Fitting a nanobody to a BFD-like [2Fe-2S]-binding domain

How does a binder cover oily side chains without stranding the charged groups beside them away from water? That is the problem at this mostly helical site, where leucine and methionine lie among arginine, lysine and glutamate. The target is a BFD-like [2Fe-2S]-binding domain-containing protein from a Deltaproteobacteria bacterium. Every structure and outcome here is computed, and none is measured.

Target sequence: MDELEQKARERAVIENLKPACLCNKIRKGTVLKAIQAGAKTFEQVGKRTGVGTGPCGGRRCGSLVRGMLGEPVVTCGDCGWPILSASSPQVCPRCEYARQES

Starting nanobody: QVQLVESGGGLVQPGGSLRLSCAASGRSLDYQFMNWVRQPPGKGLEWVSGINDIFHITTYADSVEGRFTIIRDNDKKMVYLQMTSLKTEDTAVYYCAKGARINSLEGLTYEGQGTQVTVSS

The two are predicted to dock like this:
């Protein structure tokens, strides 16, 4: 296994450990496994993993999970969280949620 | 538009390894999903692997899981498919494709001629 291949595999492990759902502390790797097993919608992913069932109701994780499912996204310039390209206005859901939690 | 050129195919023995390359021309750093698909002799297209740079996720067809590694190098505008433990059923023309989903043929677009991989003793 050469260095380029090893770095790619290591990056994938690190990324899979990062959170997808901040409320229920569900990792990206858990969401990815549900998608690979056949979940095709945010609702189906939620049913299998618990994303979207916490206090925020999916306000933060919805854009991440739907982006992982294939919906186009851009990244928030302030925090890096994905924003659905189709949303109008394009407001970062993580930053918006943080402002409302005063 | 992103233009995609595949290379790196060849003849290898079963159990061997190959690395396919996909050169992306133009300014394609925004593009979310890149995929490898293949067409075995006399068969239709089969999705092989996908990668998304924004979410840093990789996916694989069950038939290649654990043997193939998809790699994206945005600095060089390259996508690679590192193939190991090759089997005769991996014989196909391999295409690099962009699309909306990383586990589906739906909505994929590809423009290259592909690169031939032949696994034969």
């Amino acid at each position: 296994m050469d260095e380029l291949e090893q770095k790619a595999r290591e990056r994938a492990v690190i990324e899979n450990l990062k959170p997808a759902c901040l409320c229920n502390k569900i990792r990206k790797g858990t969401v990815l496994k549900a998608i690979q097993a056949g979940a095709k919608t945010f609702e189906q992913v939620g049913k299998r993993t618990g994303v979207g069932t916490g206090p925020c109701g999916g306000r933060r994780c919805g854009s991440l999970v739907r982006g992982m499912l294939g919906e186009p996204v851009v990244t928030c310039g302030d925090c890096g969280w994905p924003i659905l390209s189709a949303s109008s206005p394009q407001v970062c859901p993580r930053c918006e949620y943080a402002r409302q939690e005063s | 538009q992103v233009q995609l050129v595949e290379s790196g195919g060849g003849l290898v023995q079963p159990g061997g390894s190959l690395r396919l390359s996909c050169a992306a021309s133009g300014r394609s750093l925004d593009y979310q999903f890149m995929n490898w698909v293949r067409q075995p002799p006399g068969k239709g297209l089969e999705w092989v692997s996908g990668i998304n740079d924004i979410f840093h996720i990789t996916t694989y067809a069950d038939s290649v899981e654990g043997r193939f590694t998809i790699i994206r190098d945005n600095d060089k505008k390259m996508v690679y498919l590192q193939m190991t433990s090759l089997k005769t059923e991996d014989t196909a023309v391999y295409y690099c494709a962009k699309g909306a989903r990383i586990n589906s043929l739906e909505g994929l677009t590809y423009e290259g001629q592909g690169t031939q991989v032949t696994v034969s003793s």

Numbering runs sequentially along each chain, with no antibody scheme, and all edits are in the binder. At the start, binder F55 and I57 cover a patch around target M68, binder T69 and I71 lie along the target's first helix, and binder R19 forms a salt bridge with target D2. This nanobody begins as the current lead.

The first design makes T58V, at a threonine that only grazes target A12 and L32. By the model, it is about as likely to bind as before, and the edit is set aside. Valine grazes the same residues, suggesting that the threonine hydroxyl matters little here.

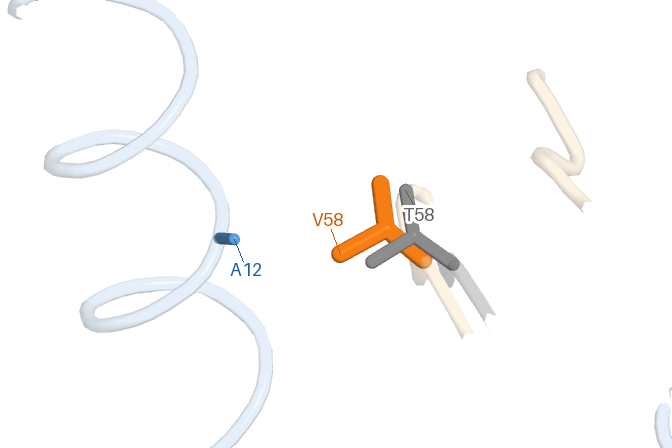
T58V beside target A12, with the old side chain gray, the new one orange and the target blue. Here and below, any dashes link polar atoms that lie close in one sampled model; only those that persist from model to model count as bonds in the text.

The next design pairs Q32I with T59S. Binder Q32 brushes target E71, P72 and V73, while binder T59 rests against target L32 and Q36. The model finds this design less likely to bind and cannot place it reliably. Losing threonine's methyl group may loosen the packing, but either edit could be responsible.

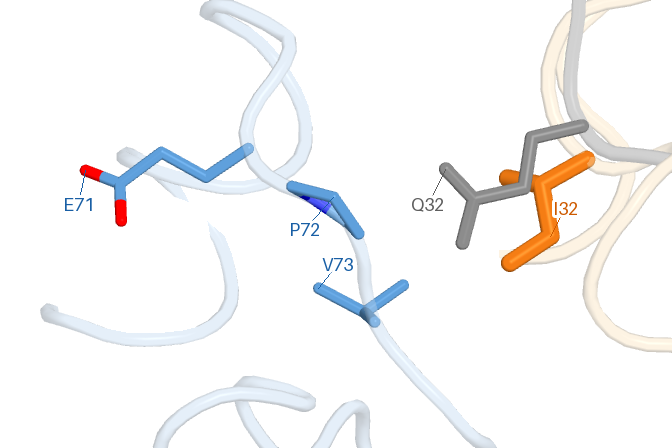
Q32I with target E71, P72 and V73.

Q32L changes the same lightly engaged glutamine, now alongside F55E. The ring of binder F55 lies against target L64, G67, M68, V73 and P82, and a backbone hydrogen bond links the residue to target K28. Binding becomes far less likely, by the model, and no dependable pose emerges. A plausible cause is the cost of burying a carboxylate in a nonpolar patch, though Q32L may contribute.

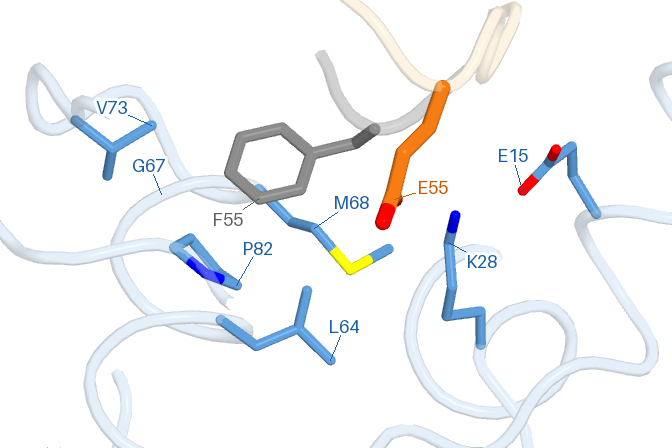
F55E laid onto the earlier design's pose, among target K28, L64, M68, V73 and P82.

D53E and H56K come together. Binder D53 has no lasting contact, whereas binder H56 hydrogen-bonds to target R11 and sits against both R11 and E15. This design is more likely to bind, by the model, and becomes the current lead with both edits. Binder K56 touches target E15, and binder E53 has no steady partner in this pose. Lysine's positive charge may suit the target glutamate, but its effect cannot be separated from that of D53E.

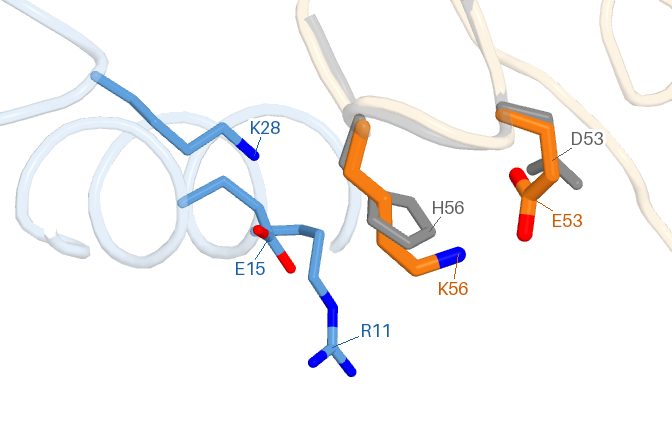
H56K and D53E with target R11, E15 and K28.

F55Y adds a hydroxyl to the ring on the nonpolar patch, while K56H puts histidine back beside target E15. The model rates the pair less likely to bind than the current lead. Binder Y55 hydrogen-bonds to the backbone of target G67 but leaves target L64, and binder H56 regains its bond to target R11. New hydrogen bonds replace bonds to water, so they may not repay the lost packing or charge.

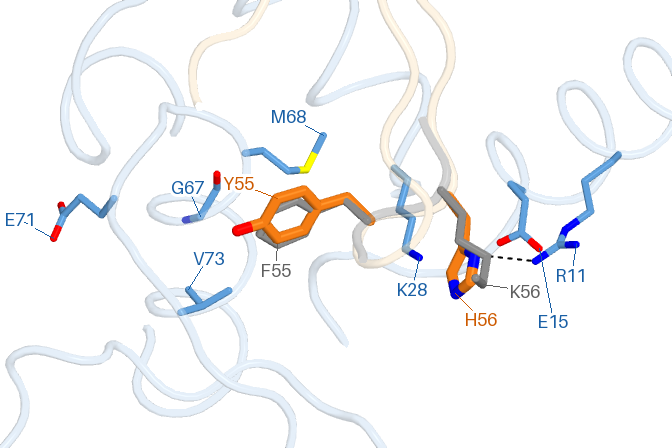
F55Y and K56H with target R11, E15, G67 and M68.

Another design combines F33N and R101Y. Binder F33 skims target G67, M68 and G70, and binder R101 only just reaches target L69 in the current lead. The result is far less likely to bind, by the model. With no trustworthy pose and such light original contacts, the size of the drop is unexplained.

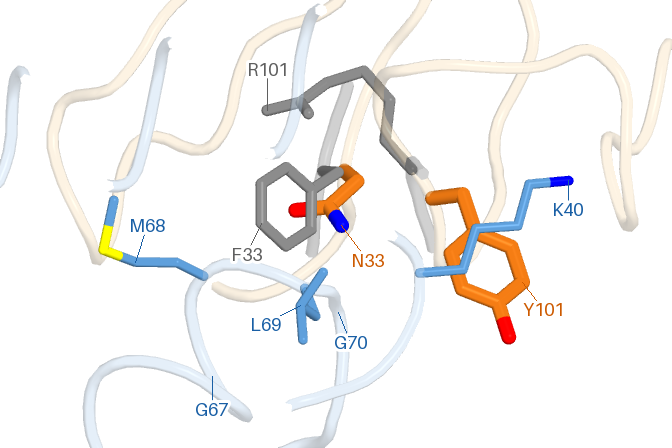
R101Y and F33N near target K40, M68, L69 and G70.

T58A and N103G both shorten side chains. Binder T58 lightly touches target A12, L32 and Q36, and binder N103 hydrogen-bonds to the backbone of target I35. By the model, binding is less likely. Binder A58 grazes only target L32, and binder G103 has no stable contact. The missing hydrogen bond or glycine's flexibility may matter, although neither edit is tested alone.

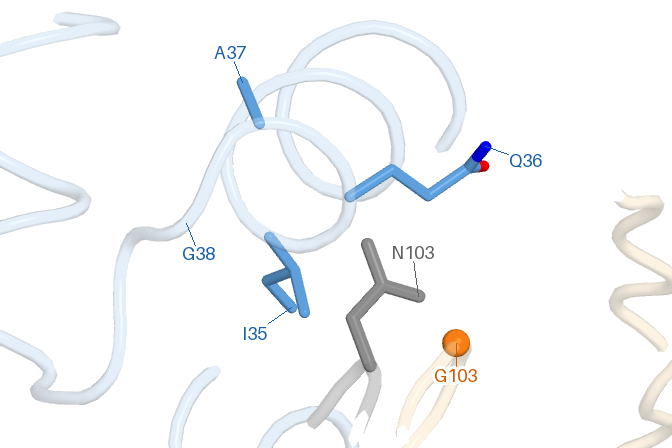
N103G with target I35, Q36, A37 and G38.

T59I enlarges the threonine that rests on target L32 and Q36. The modelled likelihood of binding is essentially unchanged, so the current lead stays. Binder I59 keeps target Q36 but loses L32, while binder Y60 gains a backbone hydrogen bond with target Q36. The gain and loss may cancel.

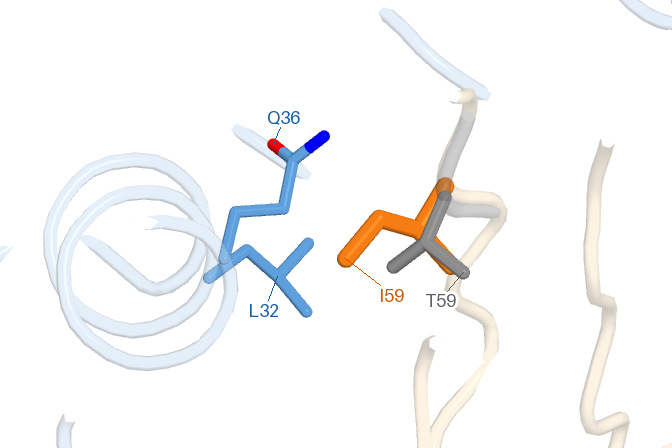
T59I with target L32 and Q36.

F55M replaces the ring lying on target L64, G67, M68, V73 and P82 with a flexible thioether chain. The model judges this design more likely to bind, and M55 is carried forward. It keeps the backbone bond with target K28 and all the packing except on V73, and the bond between binder Y60 and target Q36 appears. Methionine may mould itself to the patch more easily than a rigid ring, letting neighbouring residues settle.

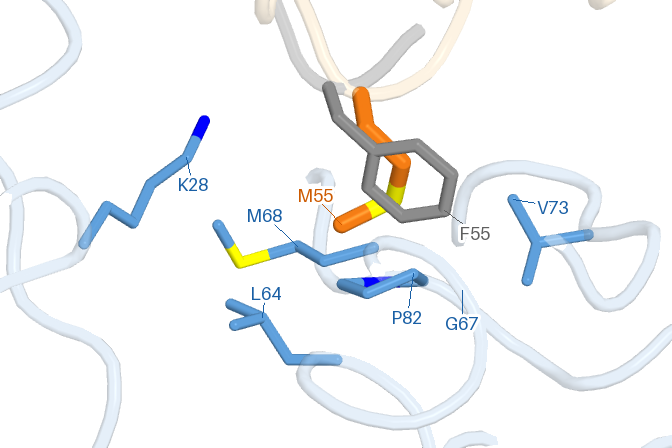
F55M among target K28, L64, G67, M68, V73 and P82.

F33Y alters a ring that now rests on target G70, and M55F restores phenylalanine on the nonpolar patch. Together they make binding less likely, by the model. Binder Y33 hydrogen-bonds to the backbone of target M68 and binder F55 recovers target V73, but binder Y60 loses its bond to target Q36. This fits a preference for methionine at 55 and leaves the tyrosine's own effect uncertain.

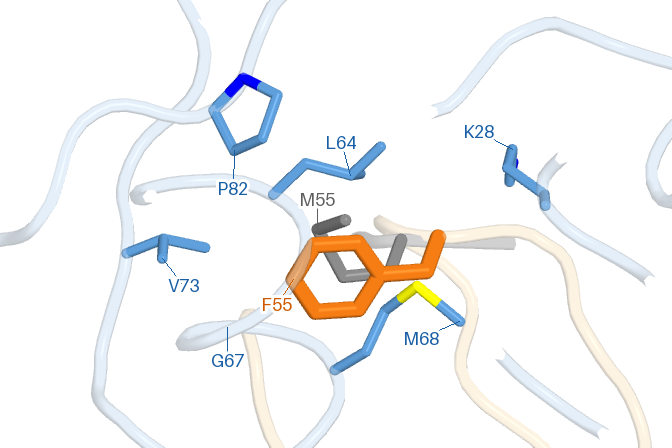
M55F among target K28, L64, G67, M68, V73 and P82.

L29F and F33V follow. Binder L29 has no steady contact, and binder F33 lies on target G70. By the model, this design is more likely to bind, and both edits enter the current lead. Neither new side chain holds a contact, but binder R101 and N103 gain hydrogen bonds to the backbones of target L69 and A39, respectively. The benefit is probably indirect, perhaps through a shift in the binder's loops.

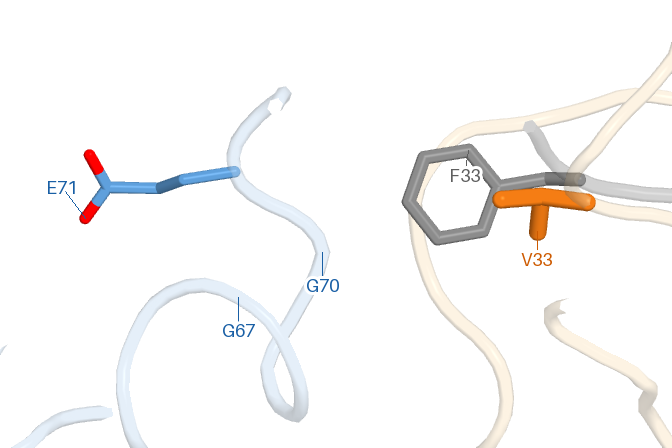
F33V near target G67, G70 and E71.

M55Q puts an amide where methionine covers the patch around target M68. With it, R101D reverses the charge of an arginine that hydrogen-bonds to the backbones of target K40 and L69. The model makes this design far less likely to bind and gives no reliable pose. Both edits could hurt: glutamine is costly to bury, and an aspartate side chain cannot donate hydrogen bonds to backbone carbonyls.

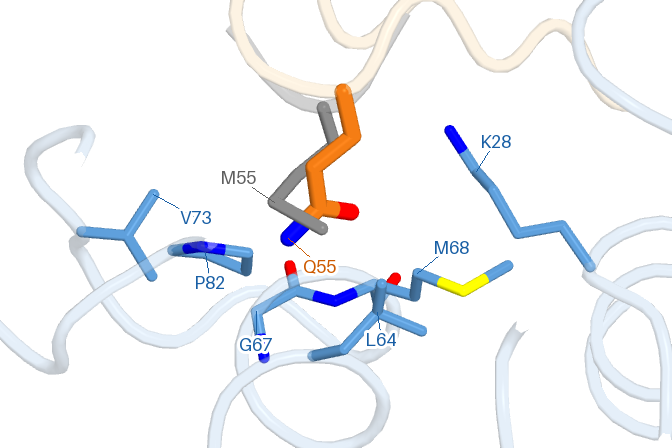
M55Q laid onto the earlier design's pose, with target K28, L64, M68 and P82.

R101G removes that arginine's side chain, while T58E adds a charge where threonine grazes target A12, L32 and Q36. Binding is less likely, according to the model. Binder E58 stays marginal, G101 has no lasting contact, and a salt bridge that binder E53 makes with target R11 in the current lead disappears. Binder Q32 and N52 gain bonds to the target backbone and binder I54 meets target V73, apparently without making up for the losses.

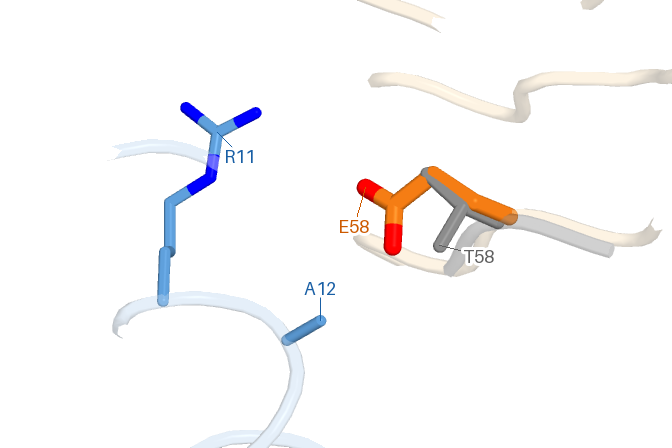
T58E with target R11 and A12.

N103Y changes an asparagine that lies against target I35 and hydrogen-bonds to the backbones of I35 and A39. This design is more likely to bind, by the model, and takes over as the current lead. Binder Y103 spreads across target L32, I35 and Q36 and bonds to the backbone of target M68. Elsewhere, binder Y80 gains contact with target L4, while binder Y60 and E65 lose bonds to target Q36. Tyrosine probably suits this spot because its ring covers the helix surface while its hydroxyl can reach a polar partner.

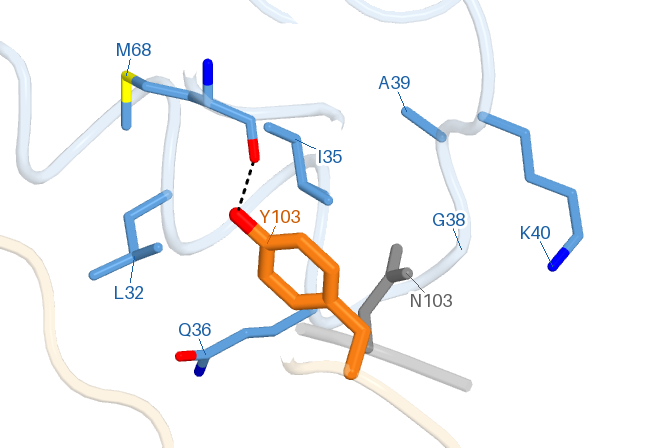
N103Y with target L32, I35, Q36, A39 and M68.

I57V trims a carbon from the isoleucine seated on target L32 and M68. The model finds the trimmed design less likely to bind. Valine touches the same residues, so the contacts alone do not explain the result, though it may fill the space less snugly.

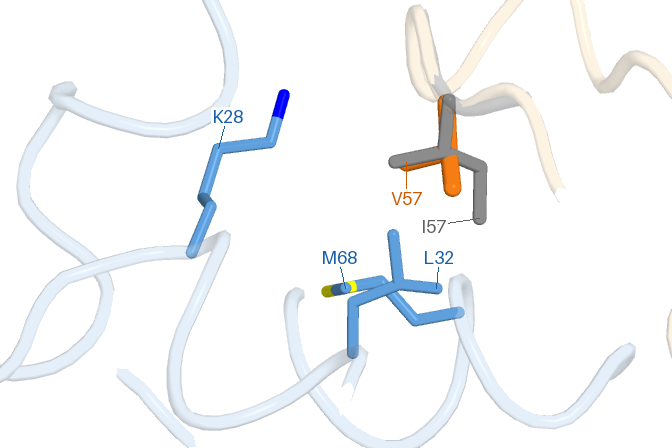
I57V with target K28, L32 and M68.

A100G removes the methyl group of an alanine that scarcely meets target G70. By the model, binding becomes far less likely. Binder G100 has no steady contact and binder Y103 loses its bond to target M68, while binder I54 and M55 pick up target V73. Glycine allows many more backbone conformations, so alanine may help hold the loop that presents Y103.

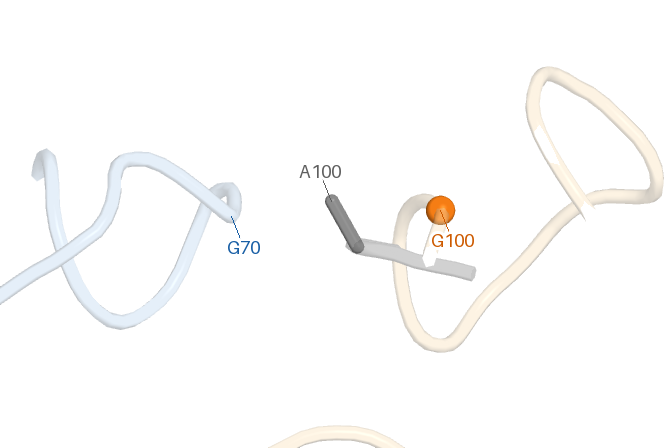
A100G beside target G70.

N52K puts a long, charged side chain in place of an asparagine that brushes target G67. The design is less likely to bind than the current lead, by the model. Binder K52 bonds to the backbones of target G67 and E71, and packing grows on target V73 and M68, but binder R101 loses its bond to target L69. The lysine may displace or repel the arginine along this stretch of backbone.

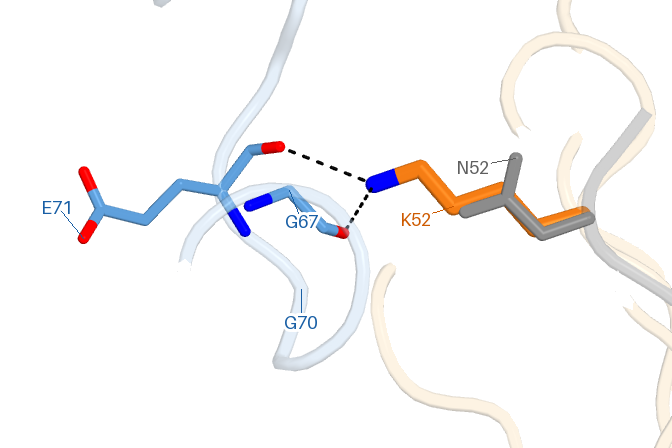
N52K with target G67, G70 and E71.

The best design overall carries L29F, F33V, D53E, F55M, H56K and N103Y. By the model, it is far more likely to bind than the starting nanobody, and its interface is predicted with confidence.

Final sequence: QVQLVESGGGLVQPGGSLRLSCAASGRSFDYQVMNWVRQPPGKGLEWVSGINEIMKITTYADSVEGRFTIIRDNDKKMVYLQMTSLKTEDTAVYYCAKGARIYSLEGLTYEGQGTQVTVSS

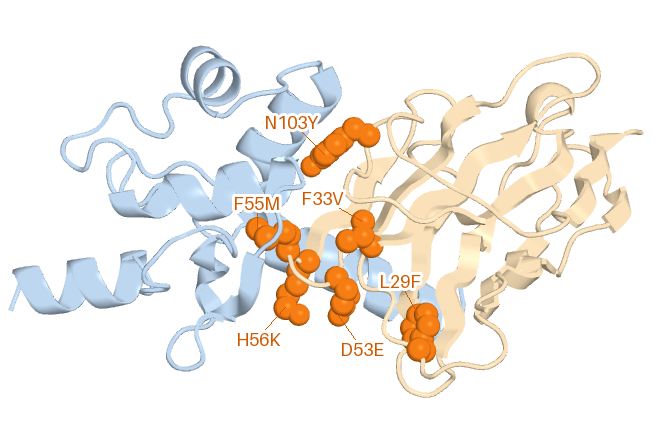
The final complex, with the target pale blue, the binder pale orange and side chains that differ from the start as orange spheres.

The predictions favor nonpolar cover around target L32, L64 and M68. On the binder, that means methionine at 55, isoleucine rather than valine at 57, and tyrosine at 103 for both packing and a hydrogen bond. Around this core they favor binder R101 bonding to the target backbone, and the binder pair E53 and K56 facing target R11 and E15, even though K56 also lies near the like charge of R11. Binder T59 rests on target L32 and Q36, and isoleucine serves about equally there. Binder R19, T69, I71, Y80 and Q82 hold the target's N-terminal region, with their alternatives untested.

The predictions also favor residues that seem to shape the binder's loops: alanine at 100, and F29 together with V33. They argue against glycine at 100 and lysine at 52. Less directly, because the edits come in pairs, they argue against charged or polar side chains at 55 and against giving up R101. An added hydrogen bond is best weighed against the packing and bonds it may displace.